The target was the metal-independent phosphoserine phosphatase (IPSP) of Arabidopsis thaliana.

Target sequence: MGHEWIDAEREFKWSEDVKVESEVTEIVLVRHGETTWNAAGRIQGQIESDLNEVGLKQAVAIAERLGKEERPVAVYSSDLKRAKDTALMIAKTCFCPEVIEVPDLKERHVGSLQGLYWKEGAEKEPEAYSAFFSSQNDLEIPGGGESFDQLADRSMDALEQIAKKHKGERVIVVTHGGVLRAIYLRITQASSAGKLLNASVNVVHLRDQKWIIDSWSDVSHLSSVGFLQRGFDGDAKP

Starting nanobody sequence: EVQLVESGGGVVQPGGSLRLSCAASGFTFSDYALYWYRQAAGIERELIASIYRGGSTNYVDSVKGRFTISRDNSENTMYLQMNSLRAEDTGLYYCAKRSYRVYDSSGHTLEYFDYWGQGTLVTVSS

All structures and binding outcomes were computed predictions, and none was measured.

## Candidate 1

Bearing Y103D, the nanobody was predicted to bind as poorly as its parent, the starting design. Neither could be placed reliably on the target, so no contacts were available to interpret this exchange of an aromatic ring for an acid in CDR3. The mutation was not kept.

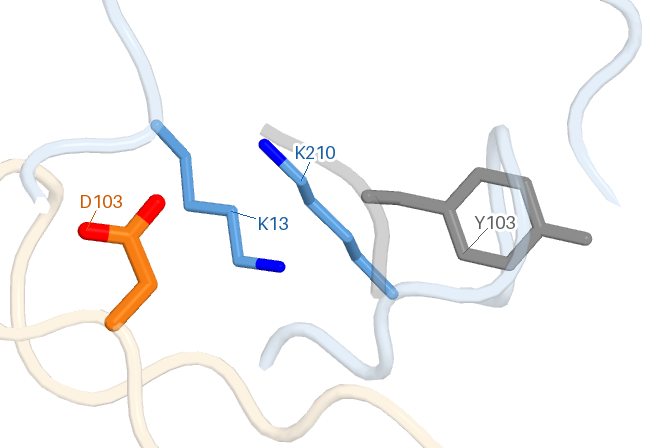
Y103D near target Lys13 and Lys210, with the parent laid onto the new pose, the old side chain in gray, the new in orange and target residues in blue. The close-ups each come from a single predicted structure, whose polar contacts are dashed; the text goes by what most predictions agree on, which may be fewer bonds.

## Candidate 2

When S50R/R98E/S99R was introduced, predicted binding stayed equally poor. Redistributing charge across CDR2 and CDR3 still gave no well-defined complex, and the starting design remained the parent.

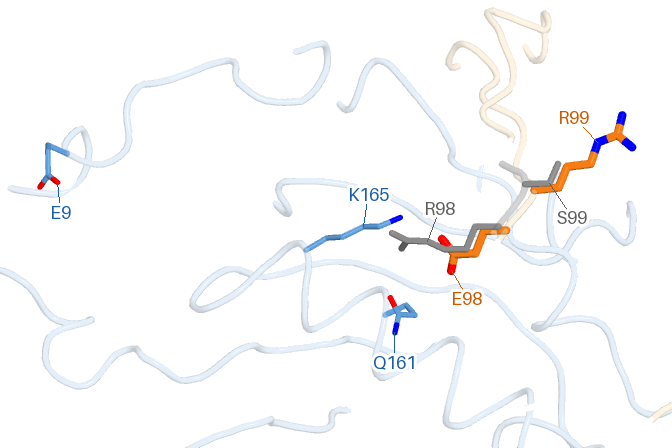
R98E and S99R, with target Glu9, Gln161 and Lys165.

## Candidate 3

The Y100W variant was predicted to bind far better than the parent. The previously uncertain complex became defined, with Trp100 of CDR3 lying against target Tyr76, Ile100, Val102, Gln161 and Ile162. The larger indole probably filled this mostly hydrophobic patch, where strand and helix residues meet, better than tyrosine could. This candidate became the parent.

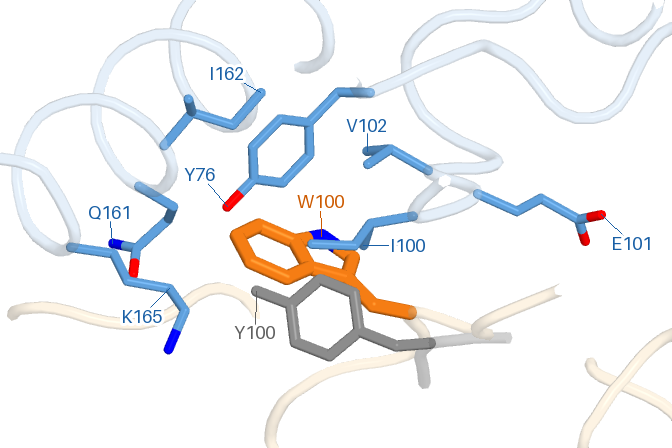
Y100W, with target Tyr76, Ile100, Val102, Gln161 and Ile162.

## Candidate 4

With S50R/R98E, the complex was expected to form far less readily. In the parent, binder Ser50 made no lasting contact and Arg98 only grazed target Gln161, yet the variant had no reliable binding mode. A bulky arginine at position 50 may have disturbed its neighbours, although neither mutation was tested alone. The pair was discarded.

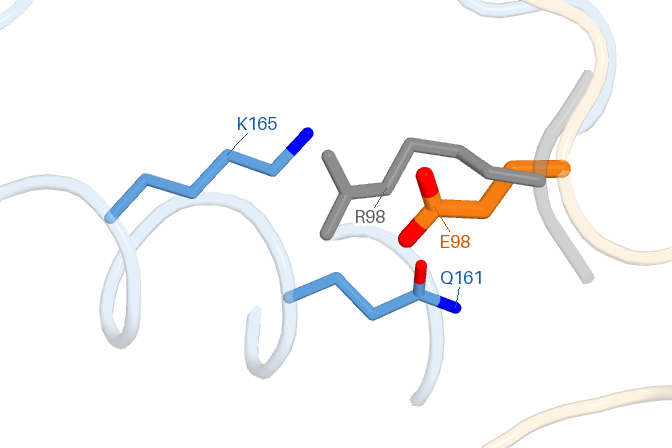
R98E, with target Gln161 and Lys165.

## Candidate 5

For R53H/L110R, computed binding showed no clear shift. In CDR2, Arg53 had formed salt bridges with target Asp157 and Glu160; histidine lost these but kept the backbone hydrogen bond to Asp157 and reached target His3 and Trp5. In CDR3, Arg110 turned a marginal contact with target Glu98 into a salt bridge. Among other changes, binder Tyr32 gained a hydrogen bond to target Glu9, while binder Asp31 lost its bridge to target Lys164. Gains and losses apparently cancelled, and the parent was retained.

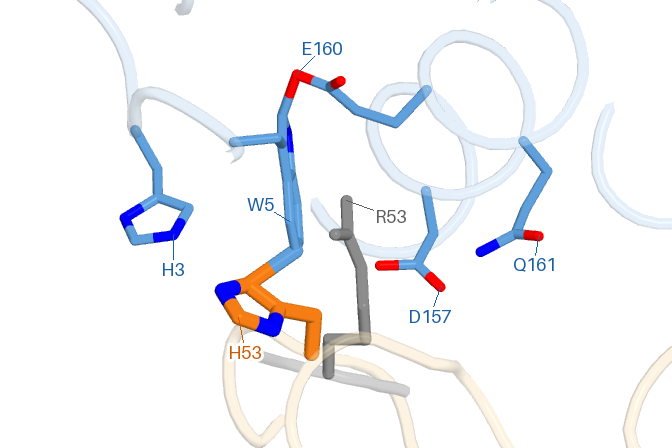
R53H, with target His3, Trp5, Asp157 and Glu160.

## Candidate 6

Carrying Y32Q/S56R/S99Y, the nanobody was predicted to bind far less strongly, and it could no longer be placed with confidence. In the parent, binder Tyr32 rested on target Gln161, and Ser99 brushed target Pro103. Binder Ser56 sat against target Gln150 and Asp153, hydrogen bonding to the latter. Arginine may have been too large for that site despite its complementary charge, but any of the mutations could have been responsible. None was kept.

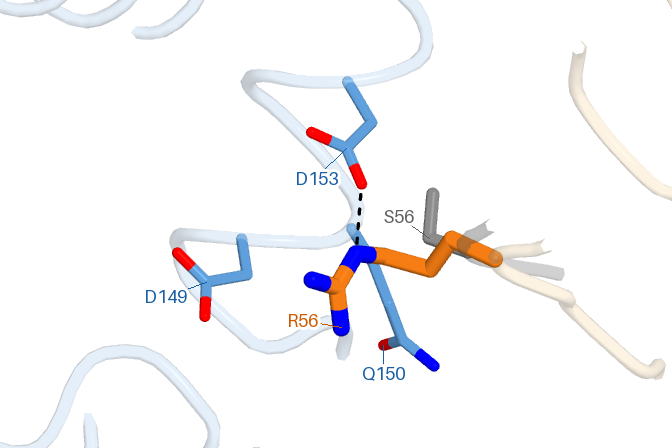
S56R, with target Asp149, Gln150 and Asp153.

## Candidate 7

Once R98E/S99R/Y112H was introduced, predicted binding improved. Binder positions 98 and 99 had made only glancing contacts. Now Glu98 formed a salt bridge with target Lys165, and Arg99 lay against target Pro103 and paired with target Asp104. Binder position 112 stayed out of steady contact.

The new charge pairs plausibly outweighed both the proximity of Arg99 to target Lys106 and the loss of a backbone hydrogen bond between binder Ser105 and target Pro97. The result also suggested that candidate 4 had suffered from S50R, or from receiving R98E without S99R. All three mutations were carried forward.

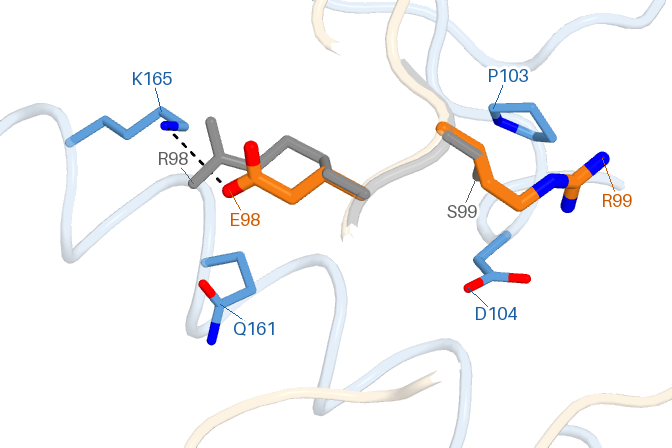
S99R and R98E, with target Pro103, Asp104, Gln161 and Lys165.

## Candidate 8

The L34M/L110V/H112K variant was judged about equivalent to the parent in modelled binding. None of these positions engaged the target steadily before or after. The salt bridges of binder Glu98 and Arg99 disappeared, perhaps offset by binder Tyr35 meeting target Asp104 and binder Tyr103 hydrogen bonding to the backbone of target Lys84. The parent was unchanged.

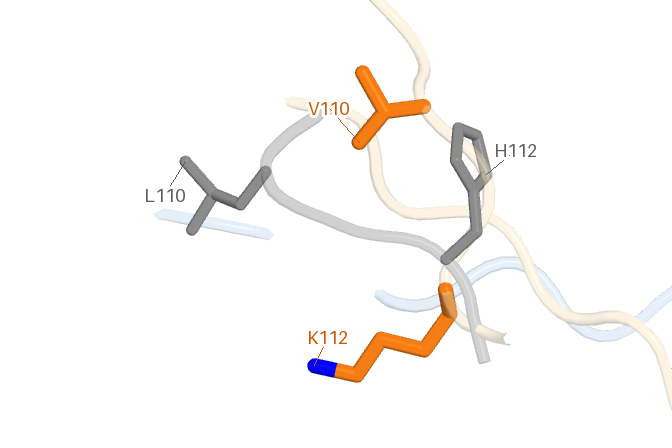
L110V and H112K, with the parent laid onto the new pose and no target residue near enough to draw.

## Candidate 9

After L34M/L110I/H112K, the complex was expected to form about as readily as before. Previously unengaged CDR3 positions now reached the target, Ile110 at target Glu98 and Lys112 at target Trp5, while Met34 did not. However, binder Asp31, Tyr52 and Ser56 lost contacts with target Gln161, Asp153 and Asp149, respectively. The candidate seemed merely to trade one set of interactions for another and was not adopted.

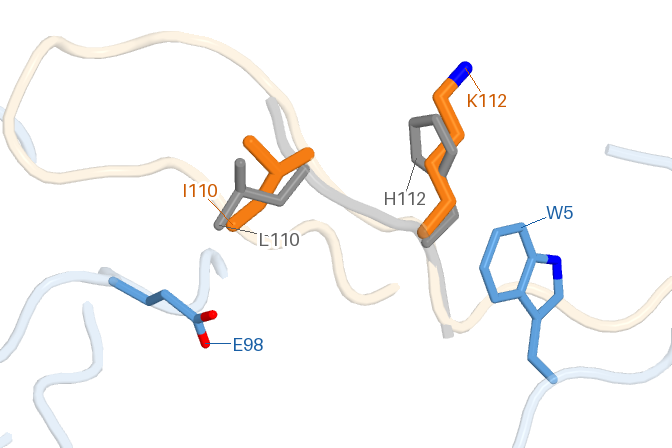
L110I and H112K, with target Trp5 and Glu98.

## Candidate 10

For A33L, predicted binding moved sharply downward. Ala33 of CDR1 had only skimmed target Asp157, whereas leucine pressed against both Asp104 and Asp157. Binder Tyr52 lost its contacts with those same residues, including a hydrogen bond to Asp104. Leucine probably displaced the tyrosine and set a nonpolar group against carboxylates, a cost that new polar contacts from binder Tyr32 and Arg53 did not repay. Alanine was retained.

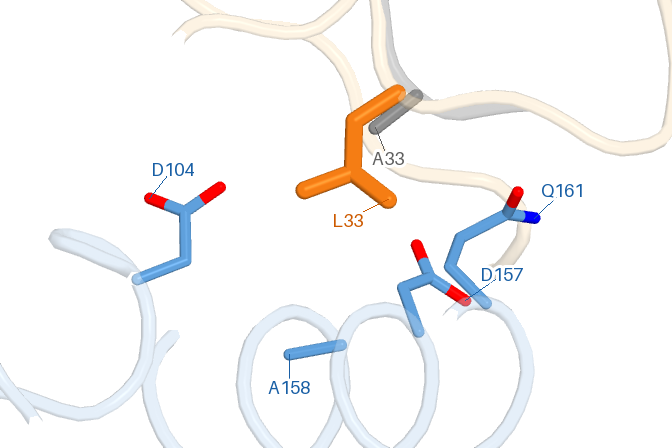
A33L, with target Asp104, Asp157, Ala158 and Gln161.

## Candidate 11

Bearing T28D/L34M/S106T/H108K, the nanobody was predicted to bind with essentially unchanged strength. Consistent with this, neither the old nor the new residues held the target steadily. Binder Tyr103 gained its hydrogen bond to the backbone of target Lys84 without evident benefit, and the parent stood.

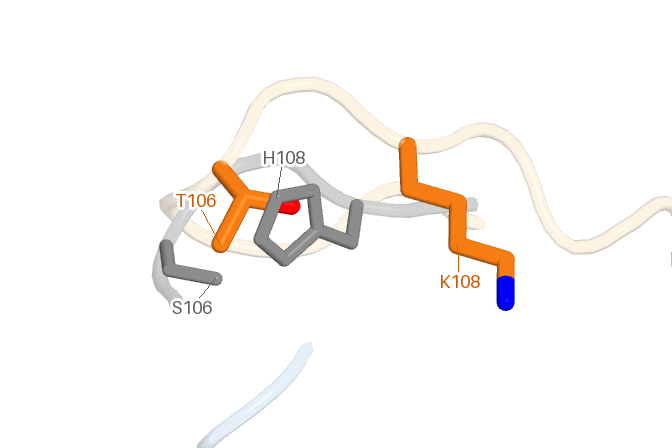
S106T and H108K, with no target residue near enough to draw.

## Candidate 12

When H108K/H112K was introduced, predicted binding improved slightly. Neither the histidines nor the lysines at these CDR3 positions made persistent contacts. Binder Tyr103 again bonded to the backbone of target Lys84, but it had also done so in the neutral candidates 8 and 11, so the contacts did not explain the small gain. This candidate became the parent.

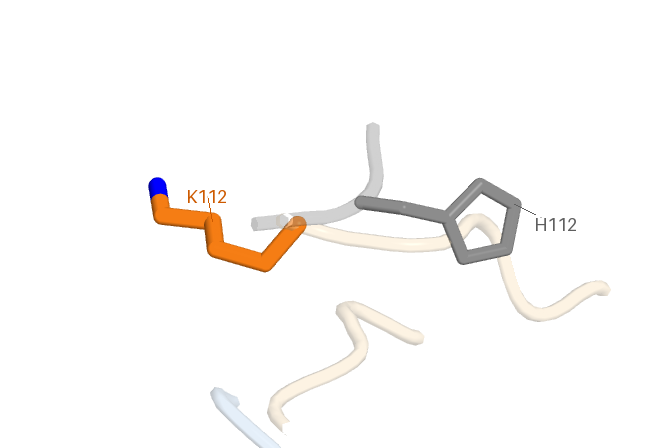
H112K, with no target residue near enough to draw.

## Candidate 13

The L34M/S106T/T109V variant was judged worse than the parent in computed binding. Valine lost the faint contacts of binder Thr109 with target Lys84 and Glu101, while positions 34 and 106 remained unengaged. Despite gains elsewhere, CDR2 loosened, as Tyr52 lost contact with target Asp153 and Ser56 lost interactions with target Asp149 and Gln150. Because L34M and S106T had been tolerated in candidate 11, T109V was the likeliest cause, though it was not isolated. The set was dropped.

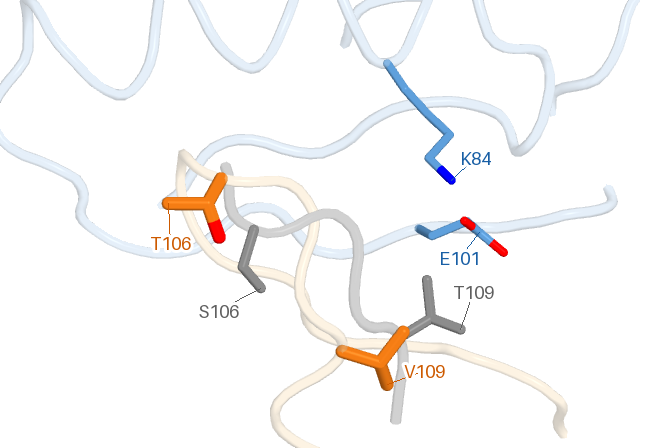
T109V and S106T, with target Lys84 and Glu101.

## Candidate 14

With L34M/N58Y/S106T, the complex was expected to form about as readily as the parent's. Tyrosine forfeited the hydrogen bonds of binder Asn58 to target Glu146 and Gln150, and the other mutated positions stayed out of contact. Compensation may have come from binder Tyr32 meeting target Lys164 and binder Asp114 pairing with target Lys165. The parent was kept.

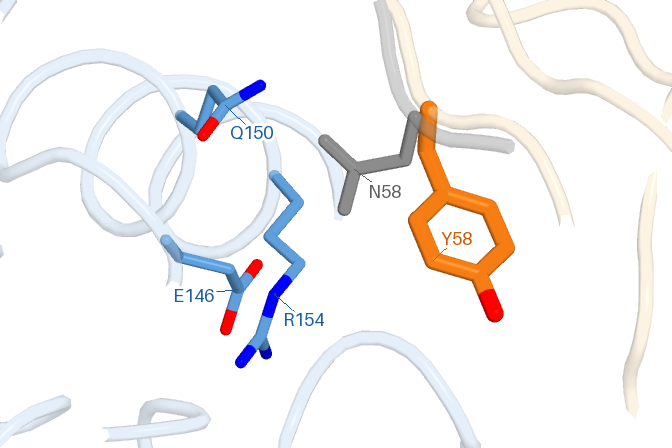
N58Y, with target Glu146, Gln150 and Arg154.

## The favored interface

The best design was candidate 12, which carried R98E/S99R/Y100W/H108K/Y112K relative to the start and was predicted to bind far better, through a confidently modelled interface.

Final sequence: EVQLVESGGGVVQPGGSLRLSCAASGFTFSDYALYWYRQAAGIERELIASIYRGGSTNYVDSVKGRFTISRDNSENTMYLQMNSLRAEDTGLYYCAKERWRVYDSSGKTLEKFDYWGQGTLVTVSS

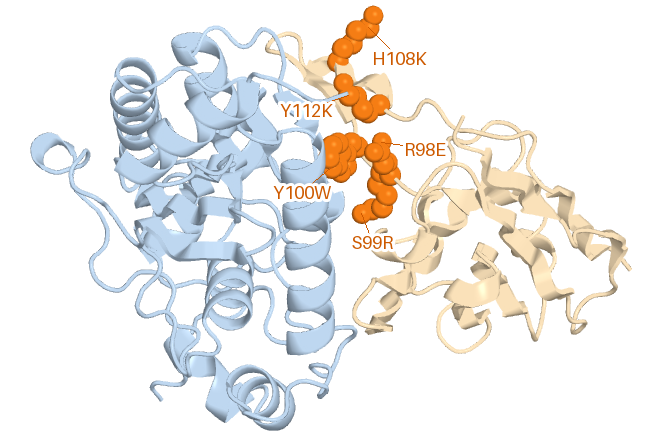
The final complex, with the target in pale blue, the binder in pale orange and side chains differing from the start as orange spheres.

Above all, the predictions favored tryptophan at binder position 100, against the hydrophobic patch around target Tyr76, Ile100 and Ile162. Beside it, they favored an acid at 98 and a base at 99, adopted together and facing target Lys165 and Asp104. Binder Arg101 and Tyr103 added backbone pairing with the target strand at Glu101 and Val99. Lysines at binder positions 108 and 112 jointly offered only a slight advantage.

Along the target's acidic helix, the favored binder kept an aromatic Tyr52, a basic Arg53 and a small, polar Ser56, with an acidic Asp31 facing target Lys164. Replacements at binder positions 53 and 58 were tolerated alongside other mutations. The predictions argued against a bulky hydrophobic residue at position 33 and, less specifically, against the combinations containing S50R, Y32Q/S56R/S99Y or T109V. Added contacts brought no predicted benefit when they came at the expense of the existing CDR2 interactions.